Walk-through of a minibinder design run against a nucleotidyltransferase domain

The target is a nucleotidyltransferase domain-containing protein from Bacteroidales, and the sequence used may be one domain of it: MSTGLSELHVNILKTLCRHYPEIESIVLFCSRAKGCAKQGSDIDIAIKGAHVSLDTIMHLCSELEESTLPFFVDVLHYDTIKNHALQEHIGNVGITL
The binder is a 77-residue minibinder, and the run began from this sequence: MPRRERSSARLRRLRRESAVVLRRIRERFERRPHSDRAQARFDRLEEVFNSPIGQDPPHAEQLLRMLERLLRAFERQ

Backbone model:
């Protein structure tokens, strides 16, 4: 399954997320293929893990911001997304890295 | 003399600015349609603001940046 990202960029995402053992998987999802205009975010990921905390998310976001990735990465915690339709959408169309 | 006062003053300013941006996003969400994704991003950022982690200066600075990005994305619509 193609992610639309280079293998180098996918490896950076995986490496940074592995710093947090509570992260069980990473799901790449993006609405950019459906939209035409640039947003404030280039890449959207949802991380899975019952023990992922707000601290996990903020530290990961900081590492992503300071990384060599040439785009901004928005991070959601899949398990705590309140909107069921959004959660189901990510689960159906997302690409597990 | 340590620069503790400046760090404390900076945190207070970051928190005030974040509160302003949170309010602006909420008001826009109440008045205009927005995506489920935008709502989920907002809910997470609000949770951070209301948690102890939001009192840590590096996280407070990061939070403000994330809030401003969200507000600007909404304003482009």

The target site combines helix residues (Leu54, Asp55, Ile57, Met58, His59, Cys61, Ser62, Glu65, Leu86), strand residues (Asp44, Asp74, Val75, Leu76) and loop residues (Phe29, Asp42, Phe72, Lys82, Asn83). It is therefore partly greasy and partly acidic. The binder meets it with helix 2, helix 3 and the loop between them. Below, target residues are always labelled as such; other residues belong to the binder. Structures and outcomes alike are computed, not measured: the effect of each change was inferred from how a structure prediction model scored the interface.

1. Trial 1 combined S51D, in the loop, with M66R, in helix 3. This variant of the binder was predicted to lose affinity, by a large margin, so the starting design stayed the best design so far. Ser51 had only grazed target Leu54, while Met66 had rested on target Met58. The model no longer placed the binder with confidence, so there are no new contacts to read. Putting charge beside greasy residues may have been costly, but the trial cannot say which change did the harm.

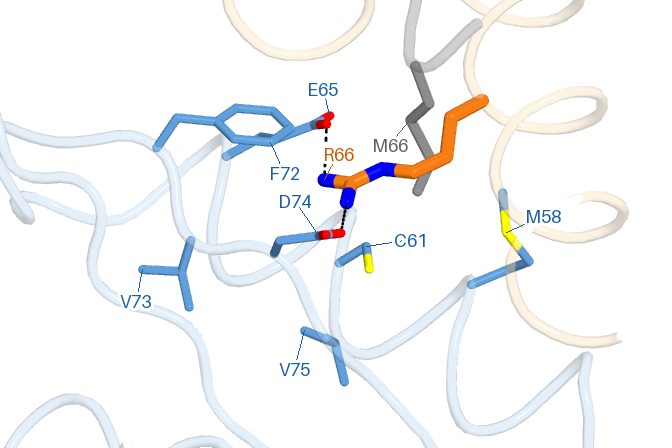
Close-up of M66R near target Met58, Cys61, Glu65 and Phe72, with the old side chain in gray, the new one in orange and the target's residues in blue. Only one of the repeated predictions is pictured each time, with dashes for its possible hydrogen bonds; the text follows the consensus of the predictions, so the two can differ.

2. Trial 2 combined R37F, in helix 2, with A73V, in helix 3. Predicted binding to the target was preserved, and the best design so far did not change. Arg37 had formed a salt bridge with target Asp44. Phe37 gave that up and lay against target Phe29, Ser31, Asp44 and Leu76. The new aromatic contacts probably made up for the lost charge pairing. Residue 73 sat at the edge, with no steady contact after the change.

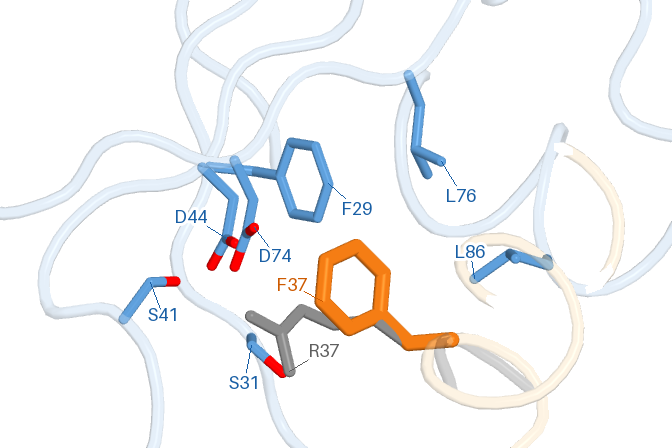
Close-up of R37F near target Phe29, Ser31, Asp44 and Leu76.

3. Trial 3 combined H59F and Q62I, both in helix 3. Against the target, the variant was predicted to perform on par with the best design so far, which was kept. His59 had touched target Met58; Phe59 touched both Met58 and His59 of the target. Gln62 had hydrogen-bonded to the backbone of target Met58. Ile62 could not, but it still covered target Met58 and added Ser62. Greasy contact probably offset the lost hydrogen bond.

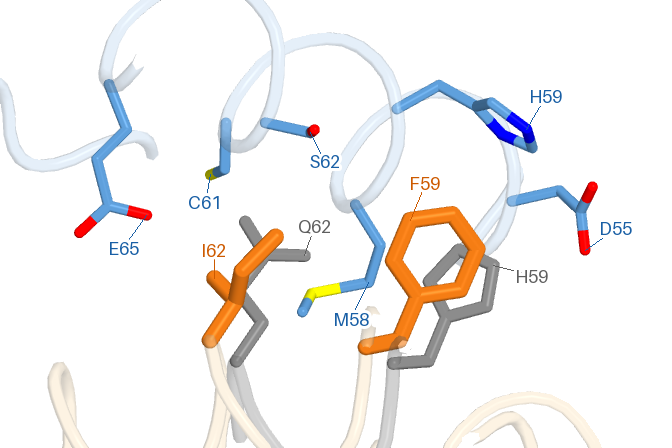
Close-up of H59F and Q62I near target Met58, His59 and Ser62.

4. Trial 4 combined R37Y and E47D, both in helix 2. Together they left what was predicted to be an equally good binder, and the best design so far stood. Tyr37 replaced the salt bridge to target Asp44 with a hydrogen bond to the same residue, and also lay against target Phe29 and Leu76. Asp47 kept Glu47's contact with target Leu54 and formed a salt bridge with target Lys82. Tyrosine's mix of ring and hydroxyl plausibly suits a spot that is both greasy and acidic.

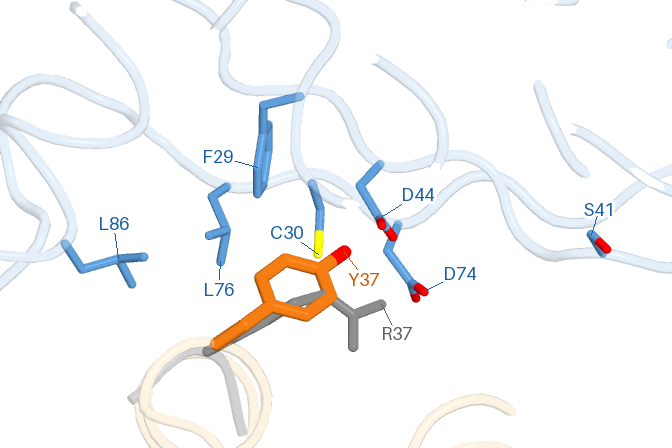
Close-up of R37Y near target Phe29, Asp44 and Leu76.

5. Trial 5 combined D36S, in helix 2, with R76M, near the end of helix 3. The predicted annotation for the pair was affinity-neutral, and the best design so far was unchanged. Asp36 had hydrogen-bonded to target Asn83; Ser36 lost that bond but stayed against the same residue. Arg76 had only brushed target Gly40, and Met76 made no steady contact. The hydrogen bond at position 36 therefore seems to have contributed little.

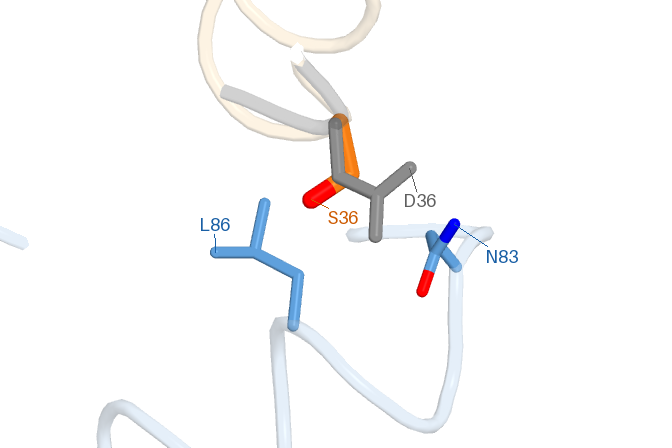
Close-up of D36S near target Asn83 and Leu86.

6. Trial 6 combined A40L, in helix 2, with R76A, in helix 3. This variant was predicted to lose affinity, again by a large margin, and was dropped. Ala40 had sat against target Leu76, and Arg76 had made only slight contact with the target. No reliable placement remained to examine. Because R76M had been tolerated in trial 5, suspicion falls more on A40L: leucine is much bulkier than alanine and may not have fitted. The pairing leaves this unproven.

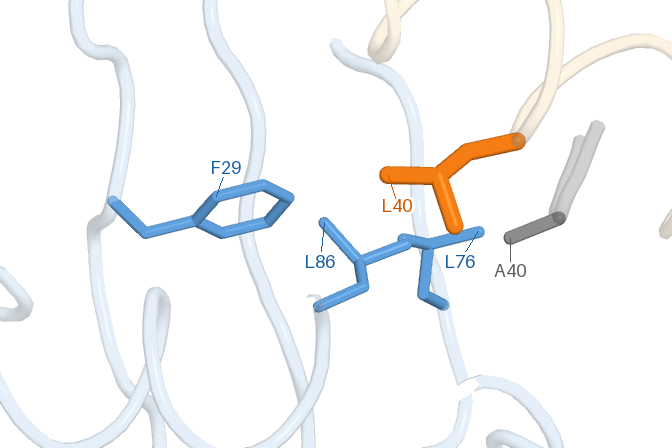
Close-up of A40L near target Phe29, Leu76 and Leu86.

7. Trial 7 combined E47D, in helix 2, with R69I, in helix 3. Predicted binding to the target was severely impaired, and the best design so far was retained. Glu47 had touched target Leu54, and Arg69 had lain against target Phe72. The model gave no trustworthy interface for the variant. E47D had been harmless alongside R37Y, so the loss of arginine's long, charged side chain at position 69 is the likelier cause, though not an isolated one.

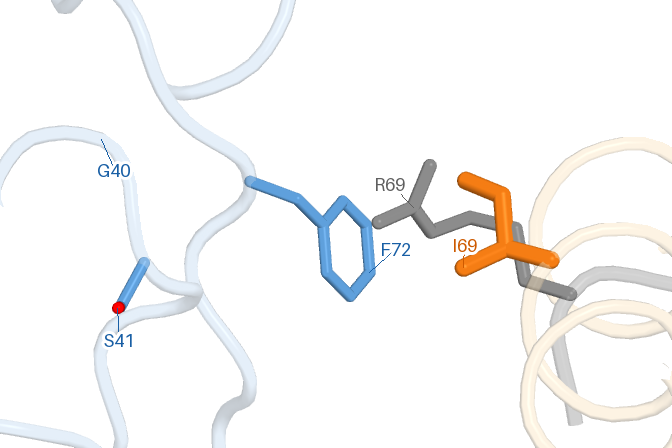
Close-up of R69I near target Gly40, Ser41 and Phe72.

8. Trial 8 combined Q62M and R69M, both in helix 3. Against the target, the variant was predicted to perform far worse than the best design so far, which carried on unchanged. Gln62 had contacted target Met58 and bonded to its backbone, while Arg69 had covered target Phe72. The binder's placement again became unreliable. Greasy Ile62 had been tolerated in trial 3, which hints that position 69 mattered more here. Methionine is long, like arginine, but carries no charge.

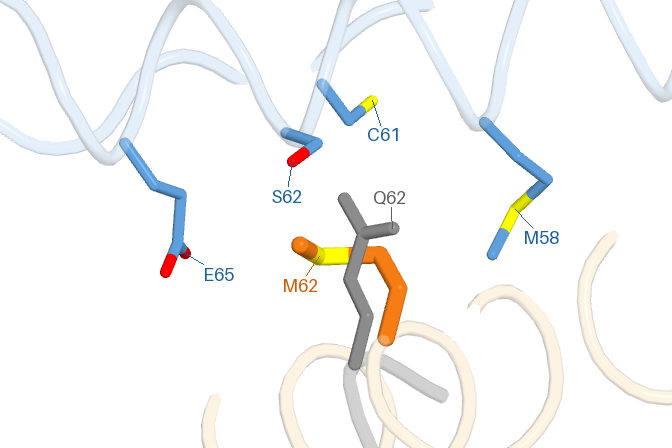
Close-up of Q62M near target Met58, Cys61, Ser62 and Glu65.

9. Trial 9 combined V48A, in helix 2, with R65Q, in helix 3. Together they left what was predicted to be a much weaker binder, and neither was carried forward. Val48 had filled space against target Leu54 and Met58, and Arg65 had formed a salt bridge with target Glu65. Alanine offers less greasy surface and glutamine has no charge, so either change could plausibly have hurt. With no dependable pose, the two cannot be separated.

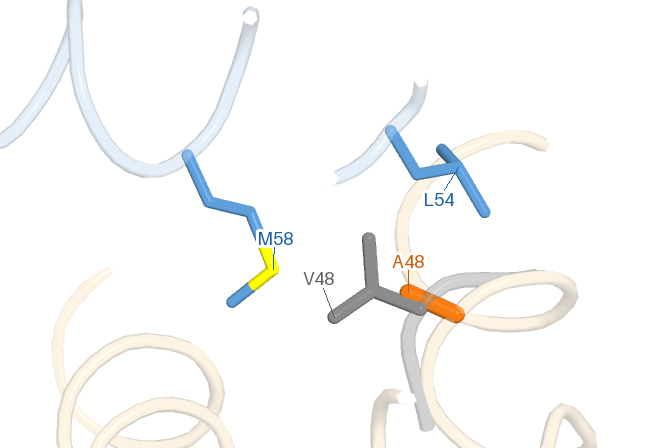
Close-up of V48A near target Leu54 and Met58.

10. Trial 10 combined H59S and R69A, both in helix 3. The predicted annotation for the pair was strongly affinity-reducing, and the best design so far remained in place. His59 had rested on target Met58 and Arg69 on target Phe72. Both replacements are smaller, and the model could not settle on an interface. Lost contact surface is a reasonable explanation, but the trial does not divide the blame.

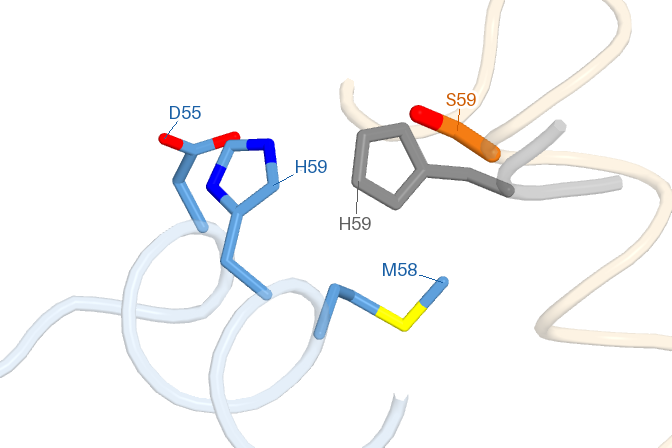
Close-up of H59S near target Asp55, Met58 and His59.

11. Trial 11 combined D36N, in helix 2, with M66F, in helix 3. This variant was predicted to lose affinity, and it was not kept. Asn36 preserved both the hydrogen bond and the contact with target Asn83. Phe66 left target Met58 and lay against target Cys61, Glu65 and Phe72. Elsewhere, Arg37 came close to target Arg32, whose like charge should repel it, while Arg69 gained a salt bridge with target Asp42. The shift at position 66 may be responsible, since position 36 hardly changed.

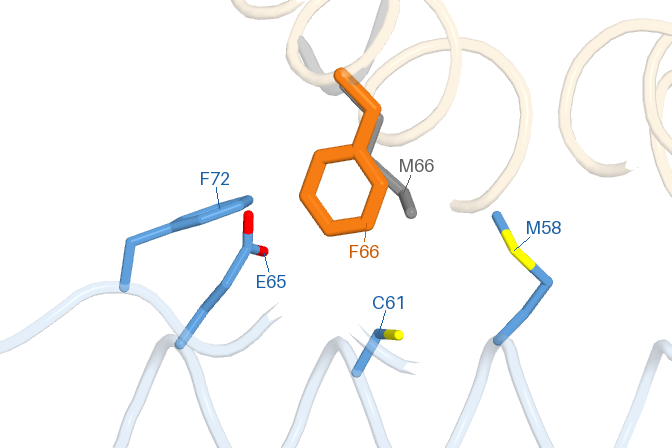
Close-up of M66F near target Met58, Cys61, Glu65 and Phe72.

12. Trial 12 combined D36P, in helix 2, with H59F, in helix 3. Predicted binding to the target was improved, and this variant became the best design so far. Pro36 lost the hydrogen bond to target Asn83 and only skimmed target Asn83 and Leu86. Phe59 lay against target Met58 and His59, while Gln62 lost its bond to the backbone of target Met58. The added aromatic surface may have helped, but H59F had been neutral beside Q62I, and the contacts do not fully explain the gain.

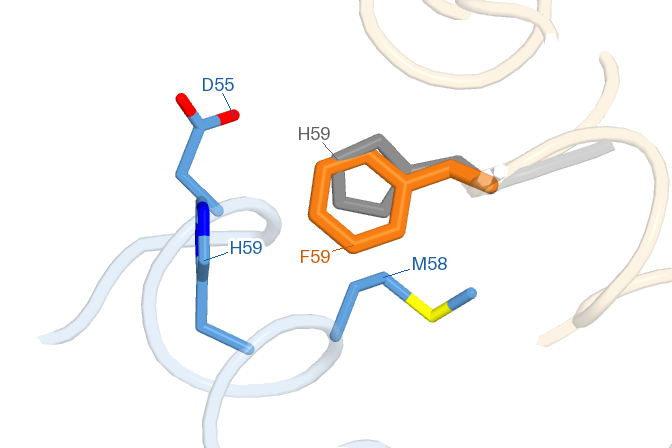
Close-up of H59F near target Asp55, Met58 and His59.

13. Trial 13 added R41K and R44L, both in helix 2, to that design. Against the target, the variant was predicted to perform far better than the best design so far, and it took that place. Lys41 kept arginine's salt bridge with target Asp74, hydrogen-bonded to the backbone of target Val75 and touched target Leu76. Arg44 had contacted target Ile57 and bonded to the backbone of target Val75; Leu44 only lightly touched target Leu54, Ile57, Val75 and Leu76. Pro36 now rested on target Leu86, and Gln62 bonded to the backbone of target Cys61. A greasy residue at 44 plausibly suits these neighbors, but credit cannot be split between the two changes.

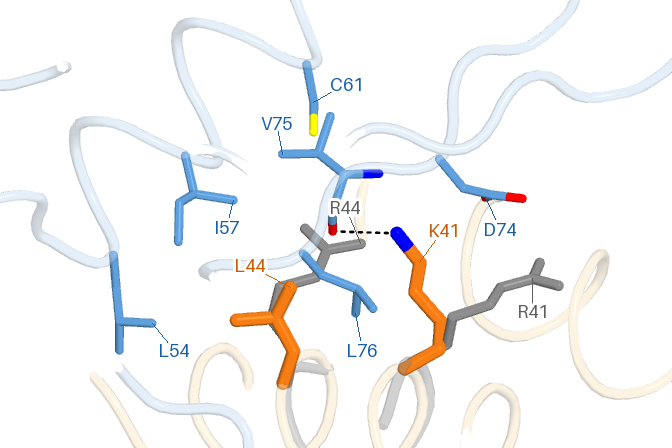
Close-up of R41K and R44L near target Leu54, Ile57, Asp74, Val75 and Leu76.

14. Trial 14 combined Q62I and L63V, both in helix 3. Together they left what was predicted to be an equally good binder, so the design from trial 13 was kept. Ile62 still lay against target Met58, Cys61 and Ser62 without the hydrogen bond to the backbone of target Cys61. Val63, like Leu63, only grazed target Met58. Lys41 exchanged its contacts with target Val75 and Leu76 for a salt bridge with target Asp44. Retained greasy contact probably explains the tolerance at 62.

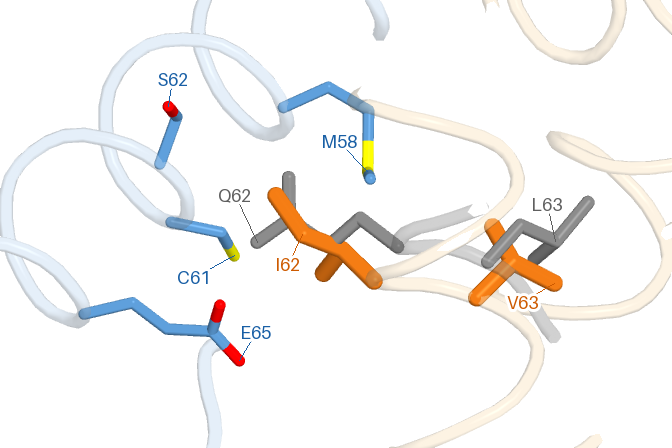
Close-up of Q62I and L63V near target Met58, Cys61, Ser62 and Glu65.

15. Trial 15 combined R37V, in helix 2, with I53A, in the loop. The predicted annotation for the pair was affinity-neutral, and the best design so far held. Val37 lost the salt bridge with target Asp44 but touched target Phe29 and Leu86. Ala53 made only faint contact where Ile53 had rested on target Asp55 and Met58. Lys41 gained a salt bridge with target Asp44, which may have compensated for the one lost at 37.

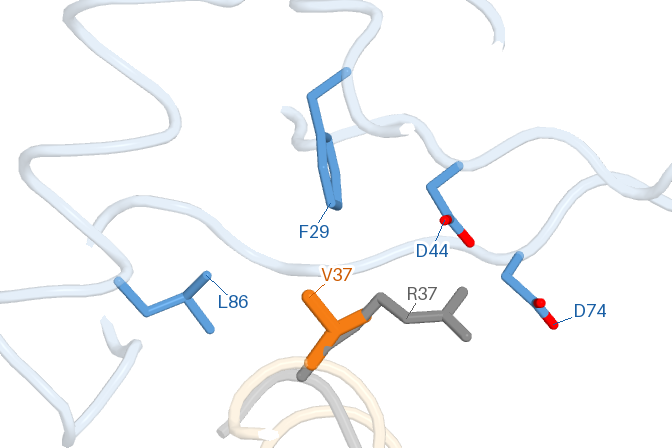
Close-up of R37V near target Phe29, Asp44, Asp74 and Leu86.

16. Trial 16 combined E47A, in helix 2, with Q62I, in helix 3. This variant was predicted to keep its affinity, and the best design so far was not replaced. Ala47 still touched target Leu54, as Glu47 had. Ile62 lay against target Met58 and Ser62, again without the backbone hydrogen bond. The charge at position 47 therefore appears dispensable, at least in this pairing.

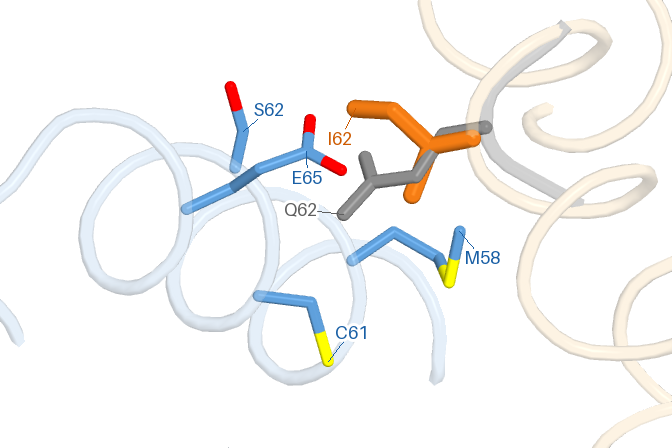
Close-up of Q62I near target Met58, Cys61, Ser62 and Glu65.

17. Trial 17 combined E61G and M66K, both in helix 3. Predicted binding to the target was preserved, and the best design so far stayed as it was. Residue 61 had no steady contact before or after. Lys66 moved from target Met58 to target Cys61, and Gln62 switched its hydrogen bond from the backbone of target Cys61 to that of Met58. Lysine's long, flexible chain may let it keep greasy contact while its charge stays exposed to water.

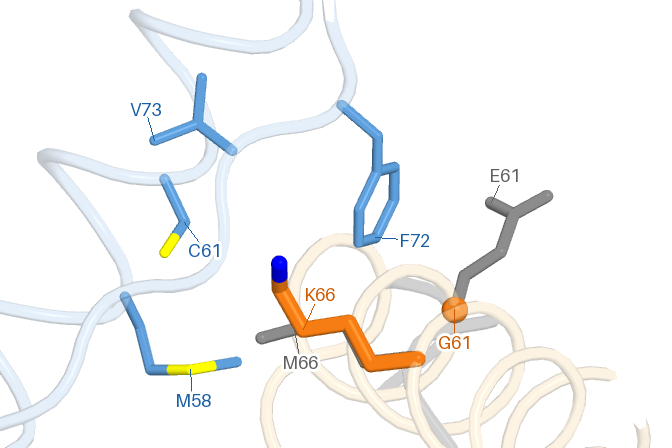
Close-up of E61G and M66K near target Met58, Cys61, Phe72 and Val73.

18. Trial 18 combined P58K, at the start of helix 3's contact region, with M66K, further along that helix. Against the target, the variant was predicted to perform on par with the best design so far, which was kept. Lys58 formed a hydrogen bond with target Ser62, where Pro58 had made no steady contact. Lys66 again lay against target Cys61. Arg37 lost its contact with target Asp44, while Lys41 gained a salt bridge there. These exchanges may simply have balanced.

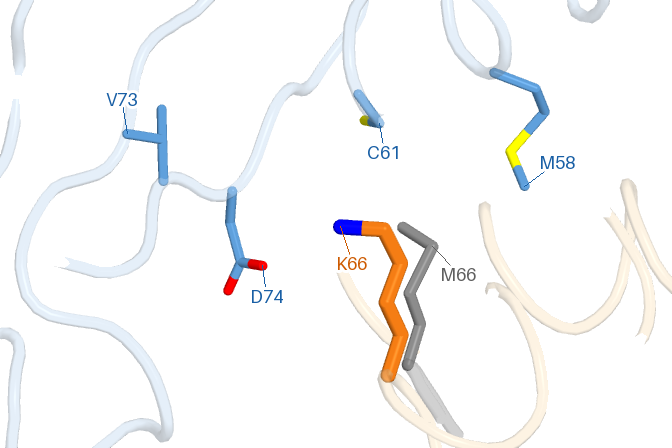
Close-up of M66K near target Met58, Cys61, Val73 and Asp74.

The best design overall was the one from trial 13. It carries D36P, H59F, R41K and R44L, and was predicted to bind far better than the starting design: MPRRERSSARLRRLRRESAVVLRRIRERFERRPHSPRAQAKFDLLEEVFNSPIGQDPPFAEQLLRMLERLLRAFERQ

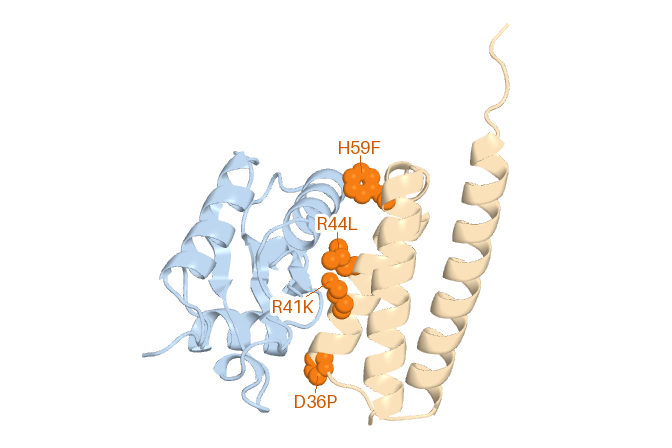
The whole final complex, with the target in pale blue, the binder in pale orange and the side chains that differ from the start as orange spheres.

What this target wants from a binder

The predictions favor a greasy surface framed by well-placed positive charges. Around target Met58, they favor phenylalanine at position 59, valine at 48 and either glutamine or isoleucine at 62. Methionine is the safest choice at 66: phenylalanine and arginine appeared in losing pairs, although lysine was tolerated twice in the later design. Leucine at 44 and proline at 36 both came with gains, but each arrived with another change, so their own shares are unknown.

For the acidic side, the predictions favor lysine at 41, facing target Asp74 and Asp44, and arginine at 65, facing target Glu65. Arginine at 69, near target Phe72 and Asp42, looks especially important. Isoleucine, methionine and alanine there all came with large predicted losses, though never alone. Position 37 is forgiving: arginine, phenylalanine, tyrosine and valine all served. So is 47, where aspartate and alanine were tolerated.

The predictions advise against bulk at 40, where small alanine sits against target Leu76, and against trimming 48 or removing the charge at 65, with the caution that each of these was tested only in a pair. Changes at the edges, such as 61, 63, 73 and 76, are unlikely to achieve much by themselves.